Designing a minibinder against a bacterial DUF3558 domain-containing protein

The surface that the binder covered on this bacterial DUF3558 domain-containing protein combined a helix near the C-terminus, a polar loop, and a patch of strand residues with several hydrophobic side chains. The starting binder had 69 residues in three helices. All structures and binding changes described here were computed, and none was measured.

Target sequence: MRNRTLTAAATAAGLALALSACTSGDPDPAPTADDTAVTSDDGLEGTAGNQGWMCNYVSPTAIELANGSAPGTTRMLVTEDTEDSWVCEVLVGGKGEQEPVIELSIRLGEQAREQARDRAEAADGVEPGPDHLGVSFVSPGLVTGLTMCKDPQSTDVADKIPYALVAESLGQTDEETTKKLQTALTETAKGLDQSVGCSPKLALKEDAAAQTDGR

Starting binder: QESLEELLERILRVYRRYRRYYYDDDDDDEEERERLREELYALIRRFAKRTGLTRLELHFFFQDLFNNQ

Predicted complex (target, then binder):
Amino acid sequence: MRNRTLTAAATAAGLALALSACTSGDPDPAPTADDTAVTSDDGLEGTAGNQGWMCNYVSPTAIELANGSAPGTTRMLVTEDTEDSWVCEVLVGGKGEQEPVIELSIRLGEQAREQARDRAEAADGVEPGPDHLGVSFVSPGLVTGLTMCKDPQSTDVADKIPYALVAESLGQTDEETTKKLQTALTETAKGLDQSVGCSPKLALKEDAAAQTDGR
Amino acid sequence: QESLEELLERILRVYRRYRRYYYDDDDDDEEERERLREELYALIRRFAKRTGLTRLELHFFFQDLFNNQ
Repeated sequence: MRNRTLTAAATAAGLALALSACTSGDPDPAPTADDTAVTSDDGLEGTAGNQGWMCNYVSPTAIELANGSAPGTTRMLVTEDTEDSWVCEVLVGGKGEQEPVIELSIRLGEQAREQARDRAEAADGVEPGPDHLGVSFVSPGLVTGLTMCKDPQSTDVADKIPYALVAESLGQTDEETTKKLQTALTETAKGLDQSVGCSPKLALKEDAAAQTDGR
Repeated sequence: QESLEELLERILRVYRRYRRYYYDDDDDDEEERERLREELYALIRRFAKRTGLTRLELHFFFQDLFNNQ
């Protein structure tokens, strides 16, 4: 086979691990006195998105709505990248004035699920979200989806682990912005289902059982 | 033994067929959709075990791969 696409897939062995690390592997987040960003280039943190899409799943429209106006320069910055957490922020603004306006996170495990649920339930104006995000919550500027996905590392193919998906506006929290956060989280959940395999129905069933047990 | 490249080729072939059904709710092909979904997960699980990728690394790797289809 001489398919150029499949031959280039040989980069998969080197790129899969580097992709998550390289996008956030620039200098320390807290440089002591090294003002390289001030002396070198434009001093912007983060990387460019893909045709205006940031953090894989955040649309240019979501960014403009969260910012409250056209954002000018935008960048994405992965602020957590571990076995169990991926947190990505959308930054707007120029040199020395970058501010996060949206945060998208994927966290794994029971503790992450409990923490995300507690935060979501405590938010003012919280309402139930759509079932396709599992046990889900929507409040102004904050959307949370708690699902269960297959564990490709387990010896038991039936094993599933909790995933906590959170999209948050750090700017505007109006209904249109919140709806775009829900869209971003929906795309995130679809991507997880395609790559790992998820069961929002299982998450909903487990939640219903816990409510019954509380009686 | 199947190479990692051959395994990825199979994953992409199955994914392209599965993608046809992923957004279509009007079709009575529910059995075929589920069969393809299960085949895709089995292949991806095999890839994960051979490479040792973490759960999130696996997710982003395949999302990048699938989005370039």

Each mutant was built from, and compared with, the best design so far, called the working design. Mutations were always in the binder, and the residues they contacted were the target's.

1. Arg37 to Lys with Ala48 to Leu was predicted to be strongly deleterious. In helix 2, Arg37 had formed a salt bridge with target Asp193 and a hydrogen bond to the Cys198 backbone, while Ala48 grazed Pro152. Lysine has less reach and leucine needs more room, but the mutant could not be placed reliably, so the cause stayed open.

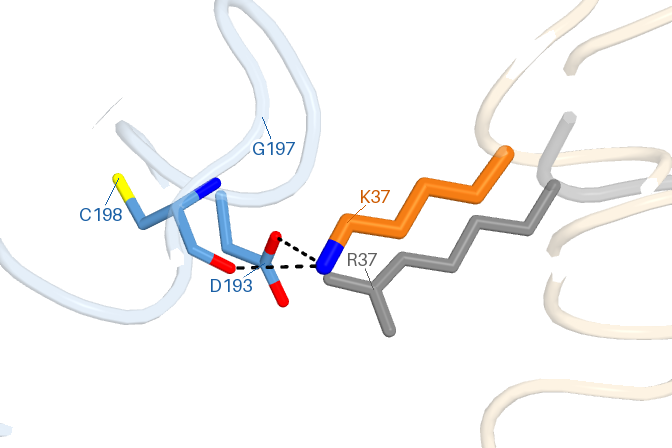
Arg37 to Lys near Asp193, Gly197 and Cys198, with the old side chain gray, the new one orange and target residues blue. The close-ups each come from a single predicted structure, whose polar contacts are dashed; the text follows the consensus of the predictions, so the two can differ.

2. With Tyr15 to Phe, Tyr23 to Glu and Leu56 to Gln, predicted affinity decreased sharply. The helix 1 tyrosines had only skimmed the target, whereas Leu56, in helix 3, had nestled among target Asp84, Ser85, Trp86, Ile106 and Leu108. A polar amide plausibly suited that greasy patch poorly, though no dependable binding geometry emerged.

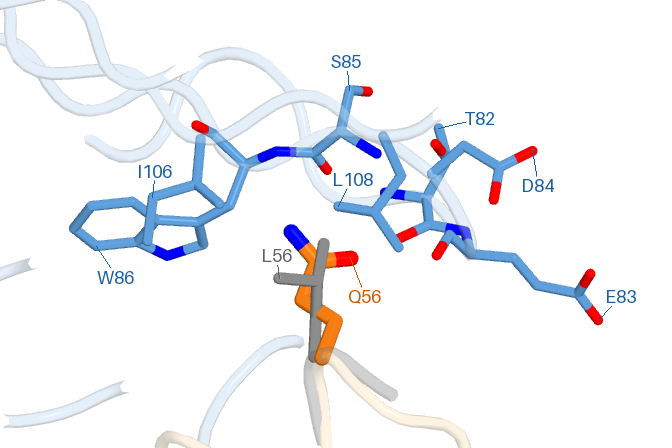
Leu56 to Gln, overlaid on the earlier pose, near target Trp86, Ile106 and Leu108.

3. Leu56 to Phe, Leu58 to Phe and Phe61 to Arg gave a much weaker expected binder. Leu58 had rested against target Pro152, and Phe61 against Ala16. Rings may have been too bulky for the leucine sites, but the placement was too uncertain to tell.

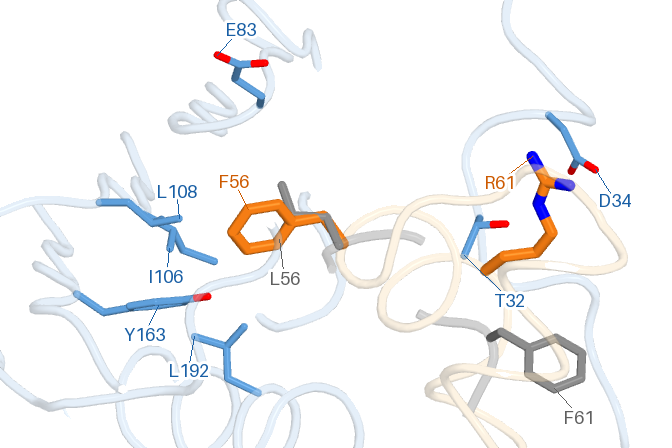
Leu56 to Phe and Phe61 to Arg, with target Asp34, Ile106, Leu108 and Tyr163.

4. The mutant carrying Tyr23 to Arg, Leu56 to Ile, Glu57 to Ser and His59 to Asn underperformed badly in silico. His59 had hydrogen-bonded to target Tyr57 and Ser195 while lying against Gly191 and Leu192, and Glu57 had touched Leu17. Asparagine lacks histidine's ring, and isoleucine branches closer to the backbone than leucine. Either might have spoiled the fit, but again no trustworthy pose was found.

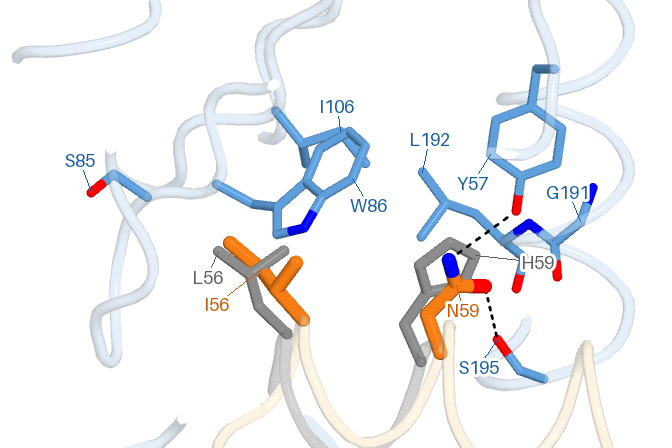
Leu56 to Ile and His59 to Asn, with target Tyr57, Trp86, Ile106 and Ser195.

5. Predicted binding was far weaker with Arg37 to Lys, Tyr41 to Phe, Lys49 to Gln and Phe60 to Tyr. Lys37 kept arginine's contacts, and Gln49 stayed marginal. Phe41 still lay against target Lys150, Val196 and Gly197 but lost tyrosine's hydrogen bonds to Asp193. Tyr60 kept Trp86 and lost Asn56. The binder also shifted, and its Arg45 released the Asp151 backbone, so the cost may have been shared.

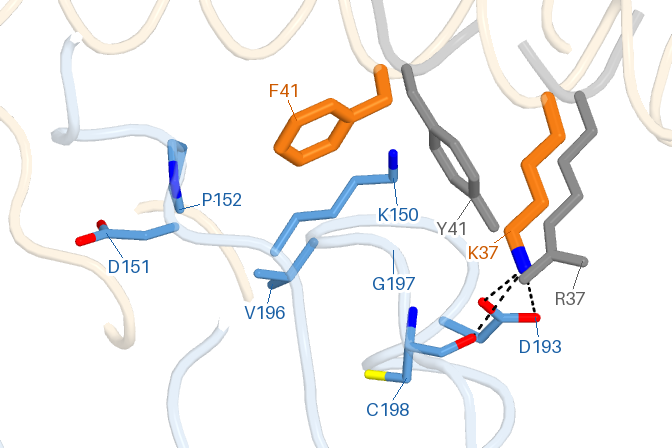
Tyr41 to Phe and Arg37 to Lys, with target Lys150, Asp193, Val196 and Cys198.

6. Tyr22 to Ile, Arg33 to Ser, Tyr41 to Arg and Gln63 to Met were together predicted to be deleterious. Arg41 gave up the Asp193 hydrogen bonds and brought a positive charge beside target Lys150, a likely source of repulsion. Ile22 still met Gln194, Met63 settled against Gly191, and position 33 made no lasting contact. The starting binder remained the working design.

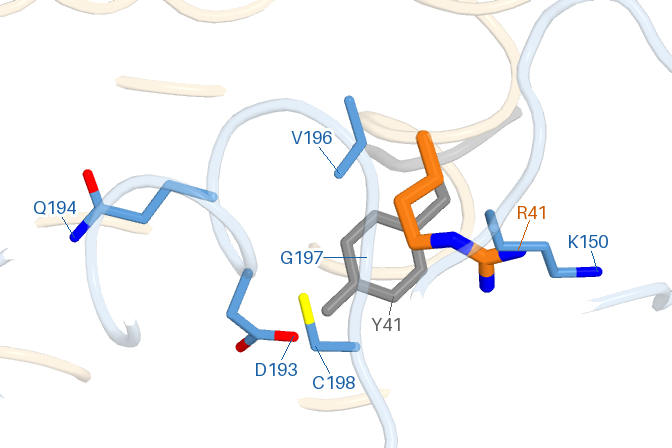
Tyr41 to Arg, with target Lys150, Asp193 and Gly197.

7. Predicted affinity increased with Lys49 to Arg, Leu53 to Met, Phe62 to Leu and Gln63 to Met. Lys49 had only brushed the target loop, but Arg49 hydrogen-bonded to the Gln153 and Ser154 backbone, as suits a guanidinium group facing carbonyls. Leu62 and Met63 made firmer contact with Ser195 and Gly191, respectively. Met53 lost Leu17 but kept its backbone bond to Gln153. No mutation could be credited alone, and all four entered the working design.

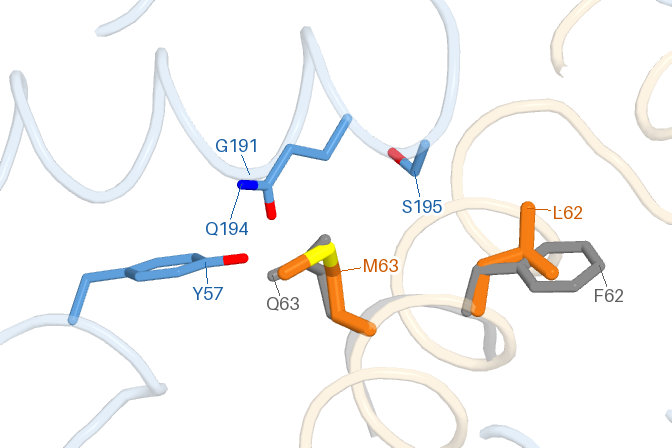
Gln63 to Met and Phe62 to Leu, with target Tyr57, Gly191, Gln194 and Ser195.

8. Ala42 to Gly with Arg55 to Pro outperformed the working design in silico. Position 42 had no steady contact before or after. Pro55 retained target Leu108 and Pro152 but surrendered Ile161, a salt bridge to Asp151 and a hydrogen bond to Gln153. Binder Ala48 gained a backbone bond to Gln153. The contacts alone did not explain the gain, though proline may have steadied the start of helix 3. Both mutations were kept.

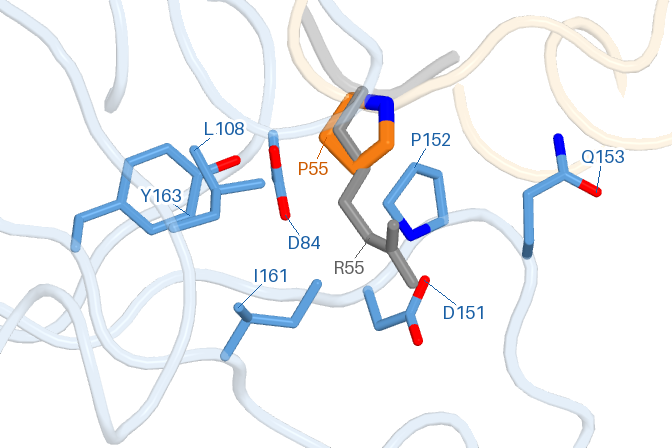
Arg55 to Pro, with target Leu108, Asp151, Pro152 and Gln153.

9. Tyr41 to Trp with Leu58 to Met was expected to make a weaker binder. The larger ring reached target Pro152 and Val196 but lost Gly197 and the hydrogen bonds to Asp193. Met58 left Pro152 and only grazed Ser195. The extra aromatic surface apparently did not repay these losses.

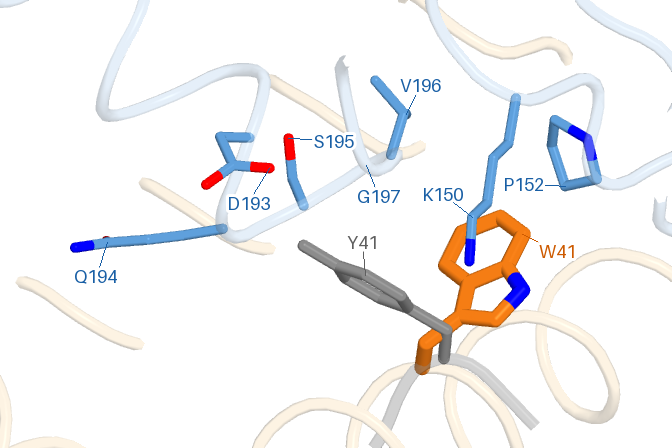
Tyr41 to Trp, with target Lys150, Pro152, Asp193 and Val196.

10. For Arg37 to Lys, Arg45 to Ala and Phe60 to Tyr, predicted affinity decreased steeply. Lys37 now hardly reached target Asp193. Ala45 could not replace arginine's hydrogen bonds to the Ser154 and Thr155 backbone or its contact with Val157, and Tyr60 again lost Asn56. Polar anchoring had probably weakened on both the target's helix and its loop.

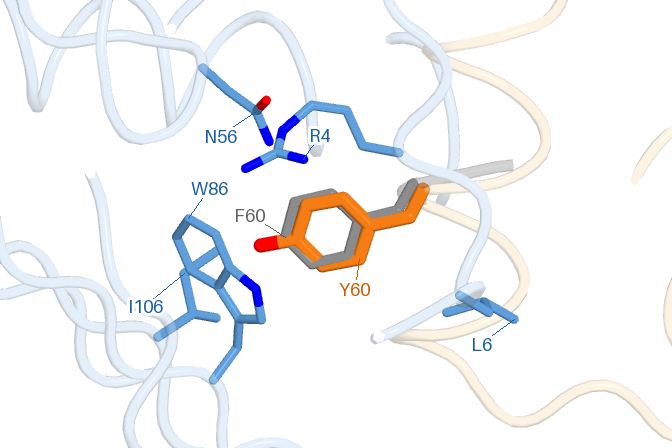
Phe60 to Tyr, with target Asn56, Trp86 and Ile106.

11. Tyr15 to Phe, Leu62 to Gln and Met63 to Phe were predicted to be highly deleterious. Phe15 lost a faint contact with target Gln194, Gln62 stayed against Ser195, and Phe63 moved from Gly191 and Ser195 to Asn56 and Tyr57. The binder shifted, perhaps to accommodate that ring, and its Arg37 lost both Asp193 and Cys198.

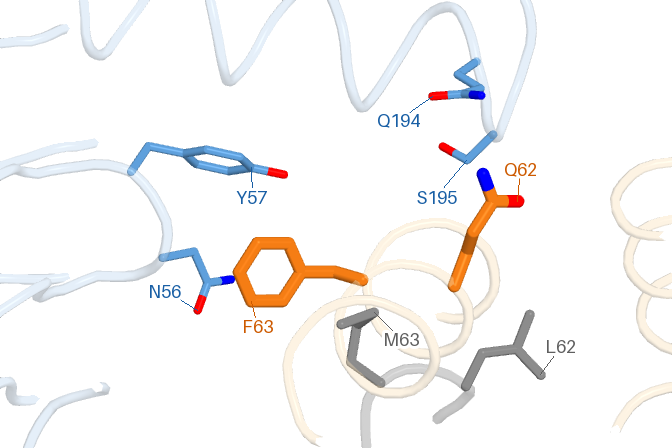
Met63 to Phe and Leu62 to Gln, with the old binder overlaid on the new pose, near target Asn56, Tyr57 and Ser195.

12. Tyr41 to Asp, Ile44 to Asn and Leu62 to Ile underperformed in silico. Asp41 formed a salt bridge with target Lys150, Asn44 hydrogen-bonded to the Gln194 and Ser195 backbone, and Ile62 kept Ser195. However, the tyrosine's contacts with Gly197 and Asp193 disappeared, and binder Arg45 exchanged Thr155 for Asp151. The new polar bonds may not have covered the cost of shedding water and losing the ring.

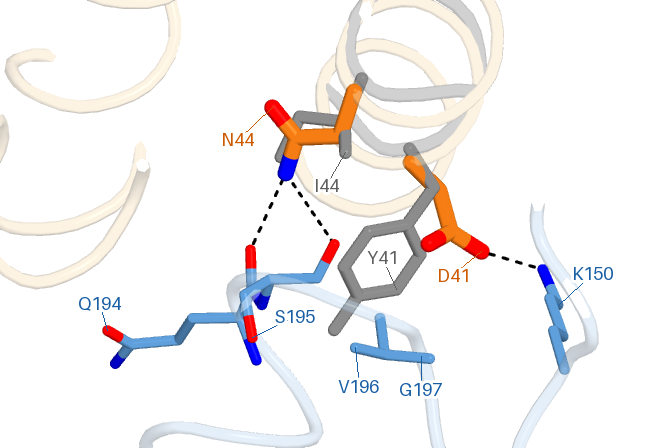
Tyr41 to Asp and Ile44 to Asn, with the old binder overlaid on the new pose, near target Lys150, Gln194 and Ser195.

13. Predicted binding was weaker after Ile44 to Ala, Met53 to Lys and Phe66 to Val. The two shortened side chains gave up light contacts with target Gln194, while Lys53, in the binder's loop, preserved the backbone bond to Gln153. The binder shifted and its Arg45 lost Thr155, suggesting that peripheral bulk had helped to seat it.

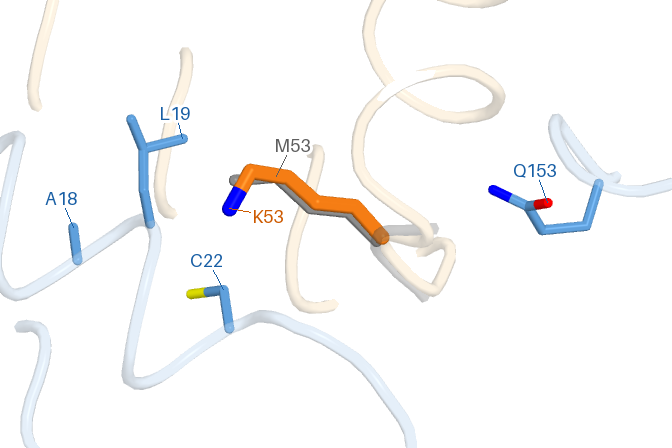
Met53 to Lys, with the old binder overlaid on the new pose, near target Leu19, Cys22 and Gln153.

14. Ala48 to Leu with Leu62 to Phe gave a far weaker expected binder. Leu48 pressed against target Pro152 and Gln153 but lost alanine's backbone hydrogen bond, and Phe62 lost Ser195. Binder Arg49 and Tyr41 also lost bonds to Gln153 and Asp193, respectively. Leucine may have wedged helix 2 away from the loop, which would fit the first mutant too.

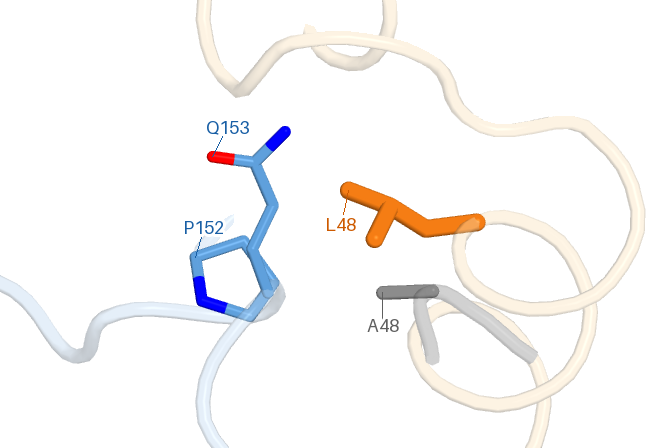
Ala48 to Leu, with target Pro152 and Gln153.

15. Tyr15 to Asn, Tyr22 to Ile and Arg33 to Tyr were predicted to be beneficial. Asn15 turned a glancing contact with target Gln194 into a hydrogen bond. Ile22 left Asp193 and Gln194 for Lys190, while binder Tyr18 took over both partners, hydrogen-bonding to Asp193. Tyr33 stayed clear of the target. The gain plausibly came from this rearrangement along helix 1, and all three mutations joined the working design.

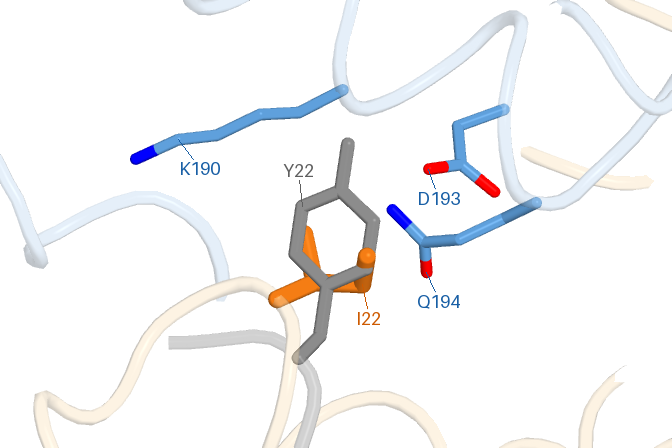
Tyr22 to Ile, with the old binder overlaid on the new pose, near target Lys190, Asp193 and Gln194.

16. Arg19 to Ala with Leu40 to His was predicted to be neutral. Ala19 lost arginine's hydrogen bond to target Gln194, while His40 gained one to that residue's backbone, perhaps an even trade. Neither mutation was kept.

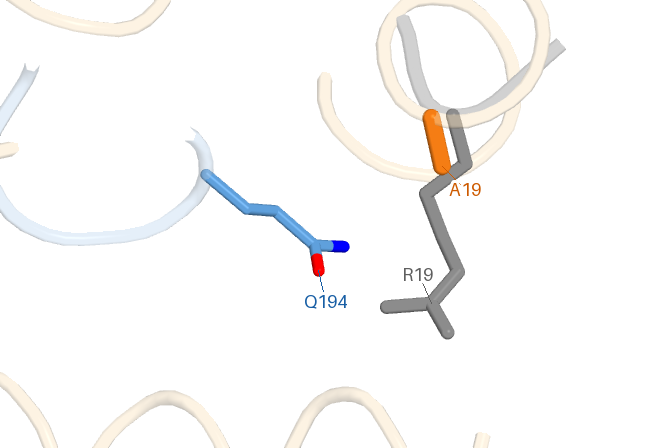
Arg19 to Ala, with the old binder overlaid on the new pose, near target Gln194.

The best design was mutant 15, which included the mutations from mutants 7 and 8. Its interface was modelled confidently, and its predicted binding was far stronger than that of the starting binder.

Final binder: QESLEELLERILRVNRRYRRYIYDDDDDDEEEYERLREELYGLIRRFARRTGMTPLELHFFLMDLFNNQ

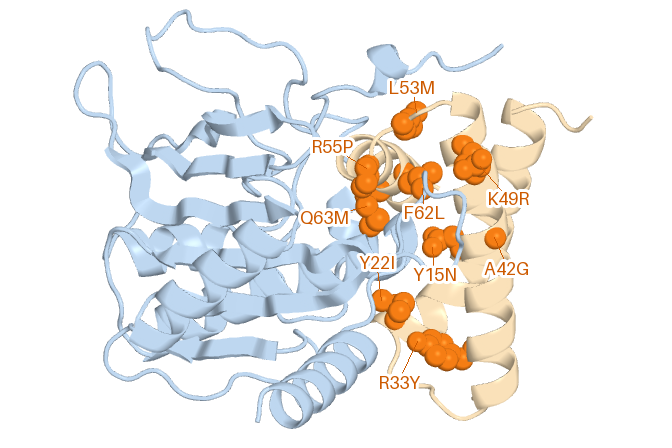
The final complex, with the target pale blue, the binder pale orange and side chains that differ from the start as orange spheres.

Because mutations always came in groups, the preferences at single positions were inferences. Along the target's helix, the predictions favored binder Arg37 for Asp193, hydrogen-bonding side chains at 15, 18, 19 and 23 around Asp193 and Gln194, and His59, Leu62 and Met63 around Gly191 and Ser195. Beside target Lys150, they favored Tyr41 over every replacement tried, although its bonds to Asp193 were absent from the final model. Along the target's loop, they favored Arg45 and Arg49 for bonding to the backbone, with a small Ala48 between them. Over the hydrophobic patch and neighboring Pro152, they favored Pro55, Leu56, Leu58 and Phe60.

The changes to avoid, judging by the mutants predicted to bind more weakly, were shortening Arg37 or Arg45, placing a charge at 41, replacing Leu56, adding a hydroxyl to Phe60, and adding bulk at 48, 62 or 63.